# Editing a nanobody against an antibiotic biosynthesis monooxygenase

The target is an antibiotic biosynthesis monooxygenase from Gammaproteobacteria.

Target sequence: MFIVTVVFEIKPEKLQNFMTEMLLQADNSLLLEPDCHQFDVCQETDEPNRVFLYEVYSNEPAFQVHLASEHFATFSAHTHEWINEKTVNTWLRS

Starting nanobody, numbered sequentially along the chain: DVQLVESGGGLVQPGGSLRLSCAASESILSYYLMAWYRQGPGEQRELVAVIYRIGIIKYADSVKGRFTISRDNAKNMVYLLMSNLRPEDTAVYYCNRKKRAPWGQGTQVTVSS

Computed backbone of the complex, before any changes:
């Protein structure tokens, strides 16, 4: 399994709009991508504008399919101005 | 893991109605999208209806206006109300949280004149 973790720092005034778009994107990945197995959207307990994603794919090529998808492009276009910082890490499940 | 059990299928005449139920083993339906799929004889499994966790609902064109998906998070239930049924709606119906395995046993719907 190929694991992706993402941490966003979101502009506080856009947080509600971002969460709506983020949850829509998570469900689109689960519905439309056969090789997306898990897509969790979390907020830090004391810093709700800090958003964490835990994503599970079959392999790295499956993650590339996600990045190339129309629903990901739509998400990115809608949200890019709301994001102060985005950190992406990738992992292999031992 | 969440287990999903389909029920409510049966034999019905064309123009009839059925309500399918999907029971979840845990109180977590608000954290997942839920979808109904169907597989007719010799056919590929196809998406019929979906309810997103934020409440957006989508239908396949072949069922739009005839089928209604809903959920009751307090009861851990997802429903598919099927109206004005046609012979081409004959299939095994499945509920799932995602596009792939594992699948439940499903519930058979047969529309026969």

All structures and binding outcomes reported here are computational predictions, and none comes from an assay.

## Design 1: Ile56 to Leu and Arg100 to Lys

Binder Ile56, in CDR2, grazes target Leu24. Binder Arg100, in CDR3, lies against target Pro34 and His37, hydrogen-bonds to His37 and the Pro34 backbone, and forms a salt bridge with Asp35. As a result of changing them to Leu and Lys, affinity is predicted to be gained over the starting design.

Leu56 still grazes Leu24, while Lys100 keeps the salt bridge and the His37 packing but not the hydrogen bonds. These contacts do not explain the gain, and neither edit is isolated. This design becomes the reference, the best so far, on which further edits are made.

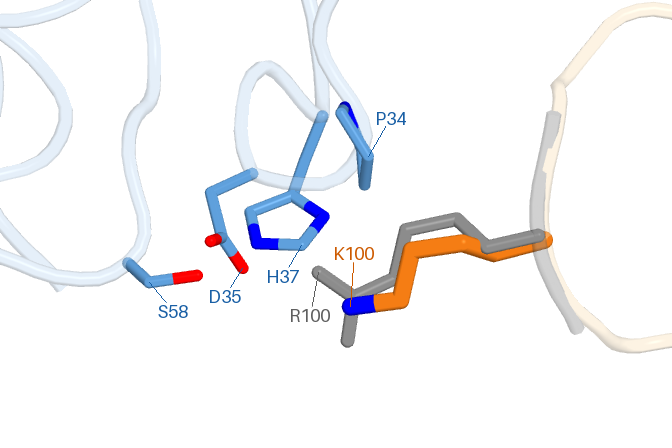
Arg100 to Lys near target Pro34, Asp35, His37 and Ser58, with the old side chain gray, the new one orange and target residues blue. Each close-up shows one of several predicted models, with close polar atoms joined by dashes; the text counts only contacts that most of the models share.

## Design 2: Lys98 to Gly

Binder Lys98, in CDR3, makes only light contact with target His37. In the event of its replacement by Gly, predicted affinity will probably increase.

Gly98 brushes target Leu30 and Leu31. Binder Lys100 gives up the Asp35 salt bridge, settles against Leu30 and gains hydrogen bonds to the backbone of Leu30 and Glu33. Removing a long side chain may give CDR3 the room or flexibility to seat Lys100 there. Gly98 joins the reference.

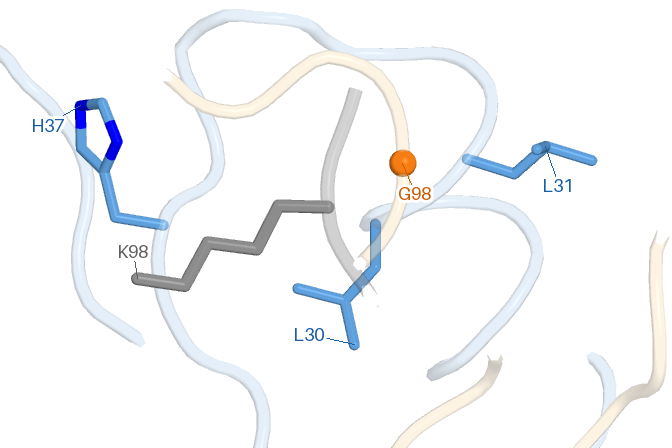
Lys98 to Gly, with target Leu30, Leu31 and His37.

## Design 3: Lys100 to Met

Binder Lys100 now rests on target Leu30 and hydrogen-bonds to the backbone of Leu30, Glu33 and Cys36, where a helix gives way to a loop. In the model, it seems that the Met variant binds less strongly than the reference.

Met100 only grazes target His37, and binder Leu33 loses a backbone hydrogen bond with target Asp27. Methionine has similar reach but no ammonium group to offer backbone carbonyls, which probably accounts for the loss. Lys100 stays.

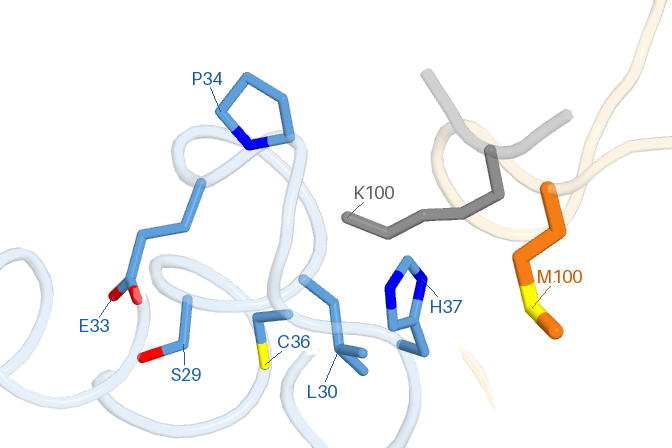
Lys100 to Met, with target Ser29, Leu30, Glu33, Pro34, Cys36 and His37.

## Design 4: Tyr32 to Leu and Lys99 to Trp

Binder Tyr32, in CDR1, lightly touches target Asp27, Leu30 and Asp40, and binder Lys99, in CDR3, grazes target Leu31. The predicted effect of substituting Leu and Trp, judged against the reference, is a large reduction in binding.

The model cannot place this variant reliably. A bulky indole might disturb CDR3, or Tyr32 might help shape CDR1, but the effects cannot be separated. Neither edit is kept.

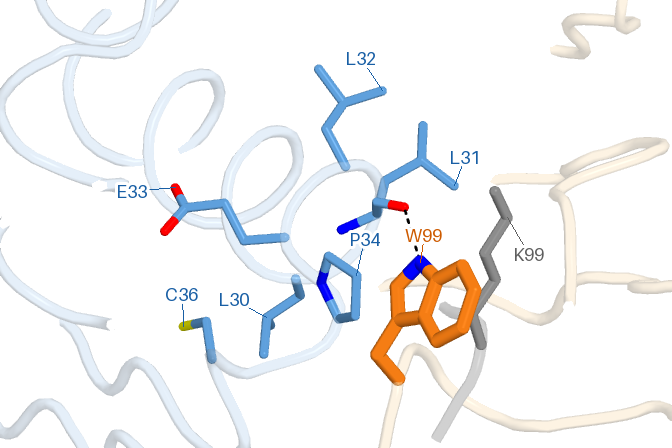
Lys99 to Trp, with target Leu30, Leu31, Leu32, Glu33, Pro34 and Cys36.

## Design 5: Tyr32 to Phe and Leu33 to Lys

This design removes the hydroxyl of binder Tyr32 and puts Lys in place of its CDR1 neighbor Leu33, which packs against target Asp27, Leu30 and Leu31 and has a backbone hydrogen bond with Asp27. From what the model says, the pair likely diminishes binding sharply.

No dependable complex emerges. Burying a charge against the target's leucines is a plausible cause, although Phe32 may contribute. The reference is unchanged.

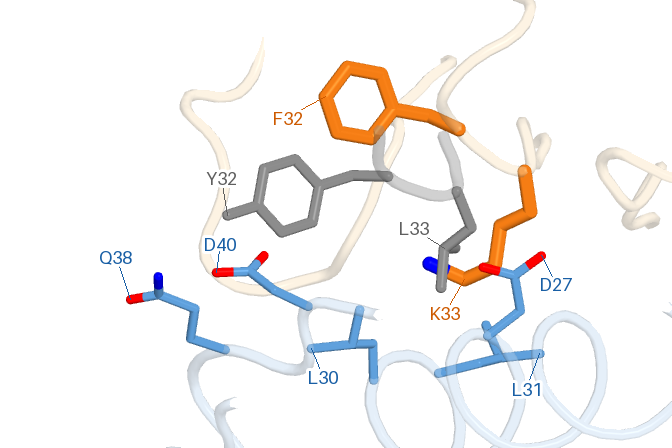
Tyr32 to Phe and Leu33 to Lys, with target Asp27, Leu30, Leu31, Gln38 and Asp40.

## Design 6: Met34 to Ile

Binder Met34, in CDR1, has no persistent contact with the target. As a result of the edit to Ile, a gain in affinity is predicted.

Ile34 also stays off the target. Binder Lys100 adds a hydrogen bond to the backbone of target Pro34, while binder Leu33 loses its Asp27 hydrogen bond and Leu30 packing, and binder Arg53 loses a hydrogen bond to the target Phe39 backbone. These mixed shifts offer no clear explanation, though a branched side chain may support the loop differently from within. Ile34 is carried into the reference.

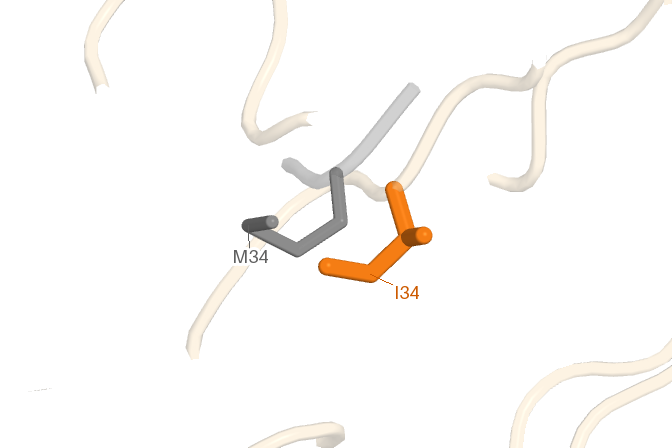
Met34 to Ile, with no target residue close enough to draw.

## Design 7: Ile57 to Leu

Binder Ile57, in CDR2, makes no lasting contact with the target. With Leu in its place, predicted affinity will probably stay put.

Leu57 is equally uninvolved, as might be expected for an exchange of similar side chains outside the interface. The reference keeps Ile57.

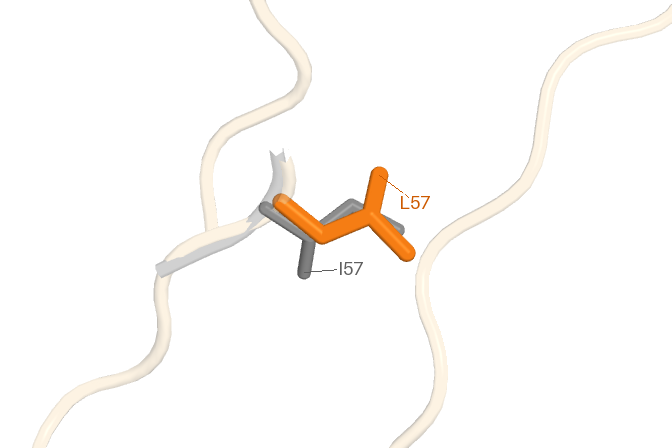
Ile57 to Leu, with no target residue in drawing range.

## Design 8: Arg53 to Pro

Binder Arg53, in CDR2, lies against target Leu23 and Asp27, and engages Asp27 through both a salt bridge and a hydrogen bond from its own backbone. The Pro variant seems, by prediction, to bind far less strongly than the reference.

Its position on the target is uncertain. Proline has neither a positive charge nor a backbone NH, so it probably forfeits both polar links to Asp27, and its ring may distort the loop. Arg53 is retained.

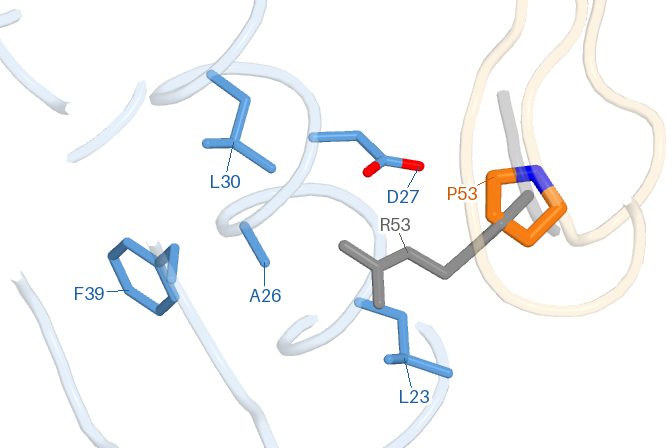
Arg53 to Pro, laid onto the earlier design's pose, with target Leu23, Ala26, Asp27, Leu30 and Phe39.

## Design 9: Lys100 to Arg

This edit restores the original residue at binder position 100, where Lys packs against target Leu30 and hydrogen-bonds to the backbone of Leu30, Glu33, Pro34 and Cys36. Its computed effect on binding, judged against the reference, is a reduction.

Arg100 keeps the Leu30 and Cys36 interactions and reaches the His37 backbone, but misses Glu33 and Pro34. Binder Leu33 also slips off target Leu31. Positive charge alone appears insufficient: a compact ammonium group may fit among these carbonyls better than a flat guanidinium. Lys100 stays.

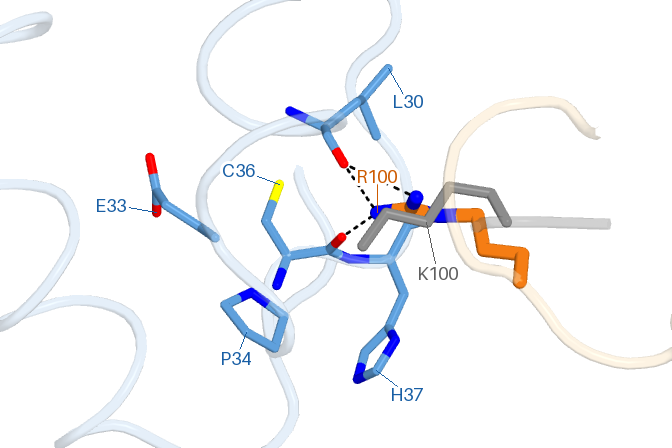
Lys100 to Arg, with target Leu30, Glu33, Pro34, Cys36 and His37.

## Design 10: Leu33 to Asn

In the reference, binder Leu33 sits against target Asp27 and Leu31. From what the model says, Asn here likely diminishes binding severely.

The variant has no reliably modelled placement. Asparagine is close to leucine in size but polar, which suggests that this position needs a nonpolar surface facing Leu31. That reading also fits design 5. The edit is dropped.

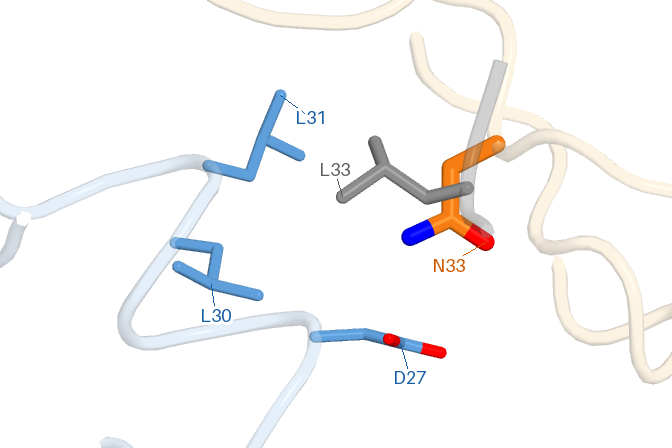
Leu33 to Asn, with target Asp27, Leu30 and Leu31.

## Design 11: Leu56 to Lys and Lys99 to Ala

Binder Leu56 grazes target Leu24, and binder Lys99 now has no consistent target contact. As a result of changing them to Lys and Ala, affinity is predicted to be lost.

Lys56 packs more fully against Leu24, and Ala99 brushes target Leu31 and Pro34. Binder Leu33 regains target Leu30, while binder Lys100 loses its Pro34 hydrogen bond. The added contact evidently brings no net benefit, and either edit could be responsible. Both are discarded.

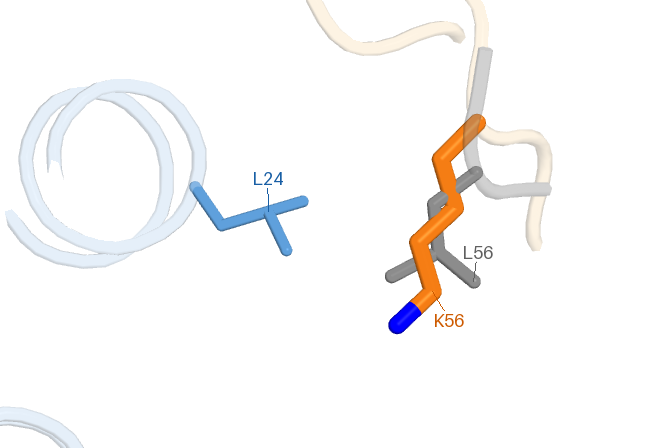
Leu56 to Lys, with target Leu24.

## Design 12: Tyr52 to Trp

Binder Tyr52, in CDR2, nestles among target Leu24, Asp27, Asn28 and Leu31 and hydrogen-bonds to Asn28. In the event of an edit to Trp, predicted affinity will probably decrease steeply.

Trp52 keeps the hydrogen bond and most of the packing, but no longer packs against Asn28. Binder Lys100 loses its bond to target Pro34, while binder Leu33 and Arg53 regain contacts with target Leu30 and Phe39, respectively. These modest changes hardly explain so large a drop, although the larger ring may fit poorly against the helix. Tyr52 remains.

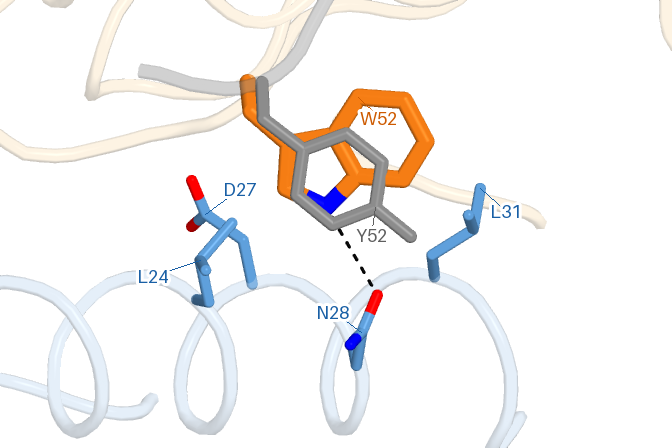
Tyr52 to Trp, with target Leu24, Asp27, Asn28 and Leu31.

## Design 13: Tyr31 to Asp and Lys99 to Ala

Neither binder Tyr31, in CDR1, nor binder Lys99 touches the target consistently. It seems from the prediction that the variant carrying Asp31 and Ala99 binds less strongly than the reference.

Asp31 stays clear of the target, and Ala99 grazes target Leu30, Leu31 and Pro34. Binder Lys100 trades packing against Leu30 for His37 and loses its bonds to the Glu33 and Pro34 backbone. Ala99, shared with design 11, may unsettle its neighbor, but it is not tested alone. The reference stands.

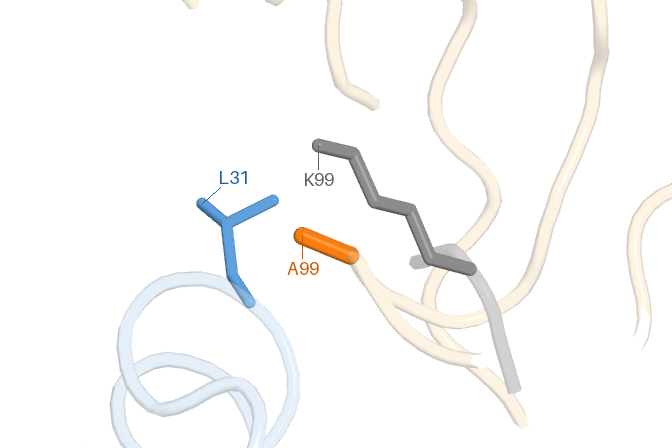
Lys99 to Ala, with target Leu31.

## Design 14: Lys100 to Met

The edit from design 3 is now made with binder Ile34 present, where Lys100 bonds to the backbone of target Leu30, Glu33, Pro34 and Cys36. The modelled effect on binding, judged against the reference, is again a reduction.

Met100 merely brushes target His37, and binder Leu33 shifts from target Leu31 to Leu30. The agreement between the two backgrounds supports a role for the lysine's hydrogen bonds. Lys100 is kept.

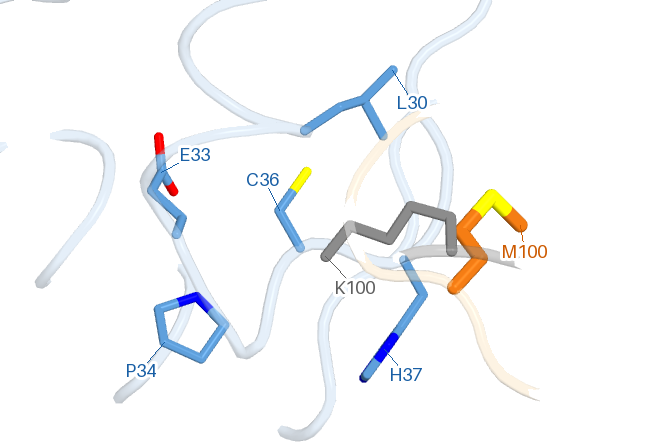
Lys100 to Met, with target Leu30, Glu33, Pro34, Cys36 and His37.

## Design 15: Lys99 to Arg

This design changes only binder Lys99, which lacks a stable target contact, and preserves its charge. From what the model says, Arg likely diminishes binding.

Arg99 does not engage the target either. Binder Leu33 gains packing against target Leu30, and binder Lys100 loses its bond to target Pro34. The contacts give no firm reason, but an indirect effect on CDR3 shape would fit the designs carrying Ala or Trp here too. Lys99 stays.

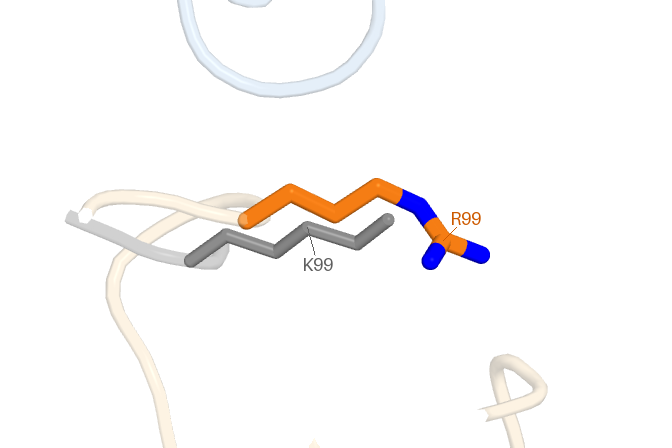
Lys99 to Arg, with no target residue near enough to show.

## Design 16: Leu33 to Phe

Binder Leu33 packs against target Asp27 and Leu31. As a result of the edit to Phe, predicted affinity is neither appreciably gained nor lost.

Phe33 covers both residues and adds target Leu30. However, binder Tyr52 loses its packing against target Leu31, and binder Lys100 leaves Leu30 for His37. The ring appears to satisfy the preference for a nonpolar side chain while displacing contacts made by its neighbors. The reference keeps Leu33.

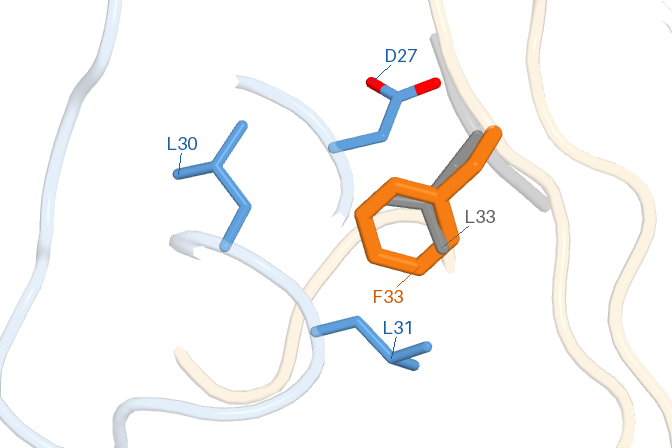
Leu33 to Phe, with target Asp27, Leu30 and Leu31.

## Design 17: Lys100 to Tyr

Here an aromatic ring replaces binder Lys100, which bonds to the target backbone at Leu30, Glu33, Pro34 and Cys36. With Tyr at this position, predicted affinity will probably decrease by a wide margin.

Tyr100 rests against target Pro34 and His37 and makes none of those hydrogen bonds. A rigid, uncharged ring probably cannot enter the site that the lysine tip occupies. The edit is not kept.

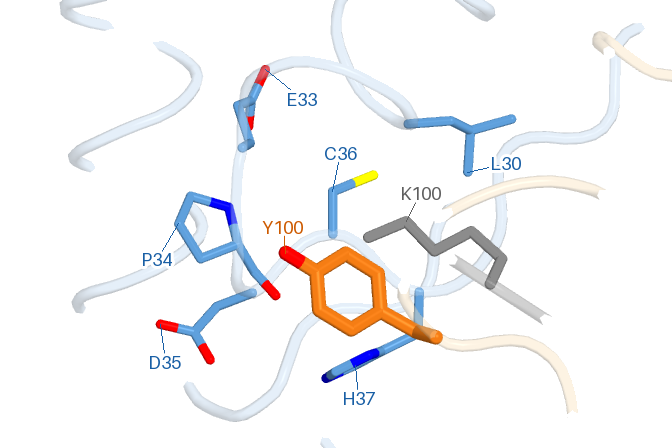
Lys100 to Tyr, with target Leu30, Glu33, Pro34, Asp35, Cys36 and His37.

## Design 18: Ile28 to Thr and Tyr31 to Asp

Binder Ile28 and Tyr31, both in CDR1, have no sustained target contact. In the model, the variant with Thr28 and Asp31 seems to bind about as strongly as the reference.

Neither new residue engages the target. Binder Lys100 loses its bond to target Pro34, so that loss alone is unlikely to explain the earlier declines. The tolerance of Asp31 here also points toward Ala99 as the cause in design 13. The reference is unchanged.

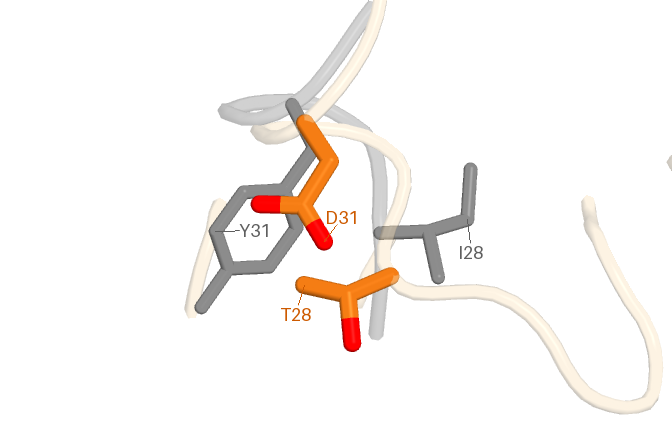
Ile28 to Thr and Tyr31 to Asp, with no target residue close enough to draw.

## The final design and what the predictions favor

The best overall is design 6, which carries Met34 to Ile, Ile56 to Leu, Lys98 to Gly and Arg100 to Lys. It is predicted to bind far better than the starting nanobody, and its interface is modelled with confidence.

Final sequence: DVQLVESGGGLVQPGGSLRLSCAASESILSYYLIAWYRQGPGEQRELVAVIYRIGLIKYADSVKGRFTISRDNAKNMVYLLMSNLRPEDTAVYYCNRGKKAPWGQGTQVTVSS

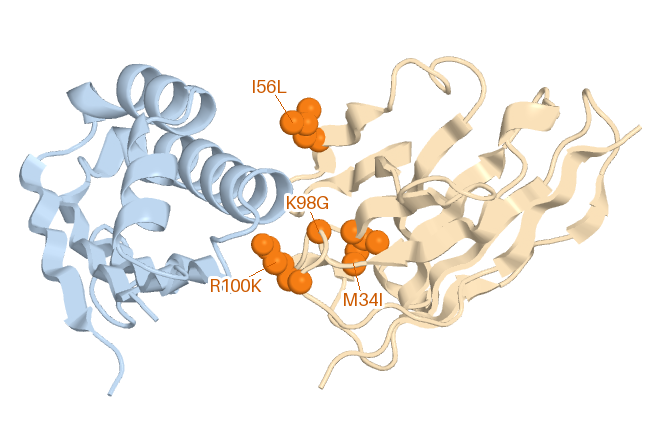
The whole final complex, with the target pale blue, the binder pale orange and the side chains that differ from the start shown as orange spheres.

The predictions favor a binder that covers the nonpolar helical surface formed by target Leu23, Leu24 and Leu31 while pairing with the polar residues beside it. Binder Tyr52 lies on this surface and hydrogen-bonds to target Asn28, and binder Arg53 supplies a positive charge and a backbone hydrogen bond for target Asp27. Binder position 33 needs a nonpolar side chain, with Leu and Phe about equal. Binder Val50 and Ile54 add hydrophobic packing, though neither is varied here.

Where the helix ends, the target backbone from Leu30 to Cys36 favors lysine at binder position 100 over Arg, Met or Tyr. Around the interface, the predictions favor Gly98, Ile34 and retention of Lys99, although these binder residues make little or no direct contact. They argue against a polar residue at binder position 33, Trp at 52, Pro at 53 and an uncharged side chain at 100.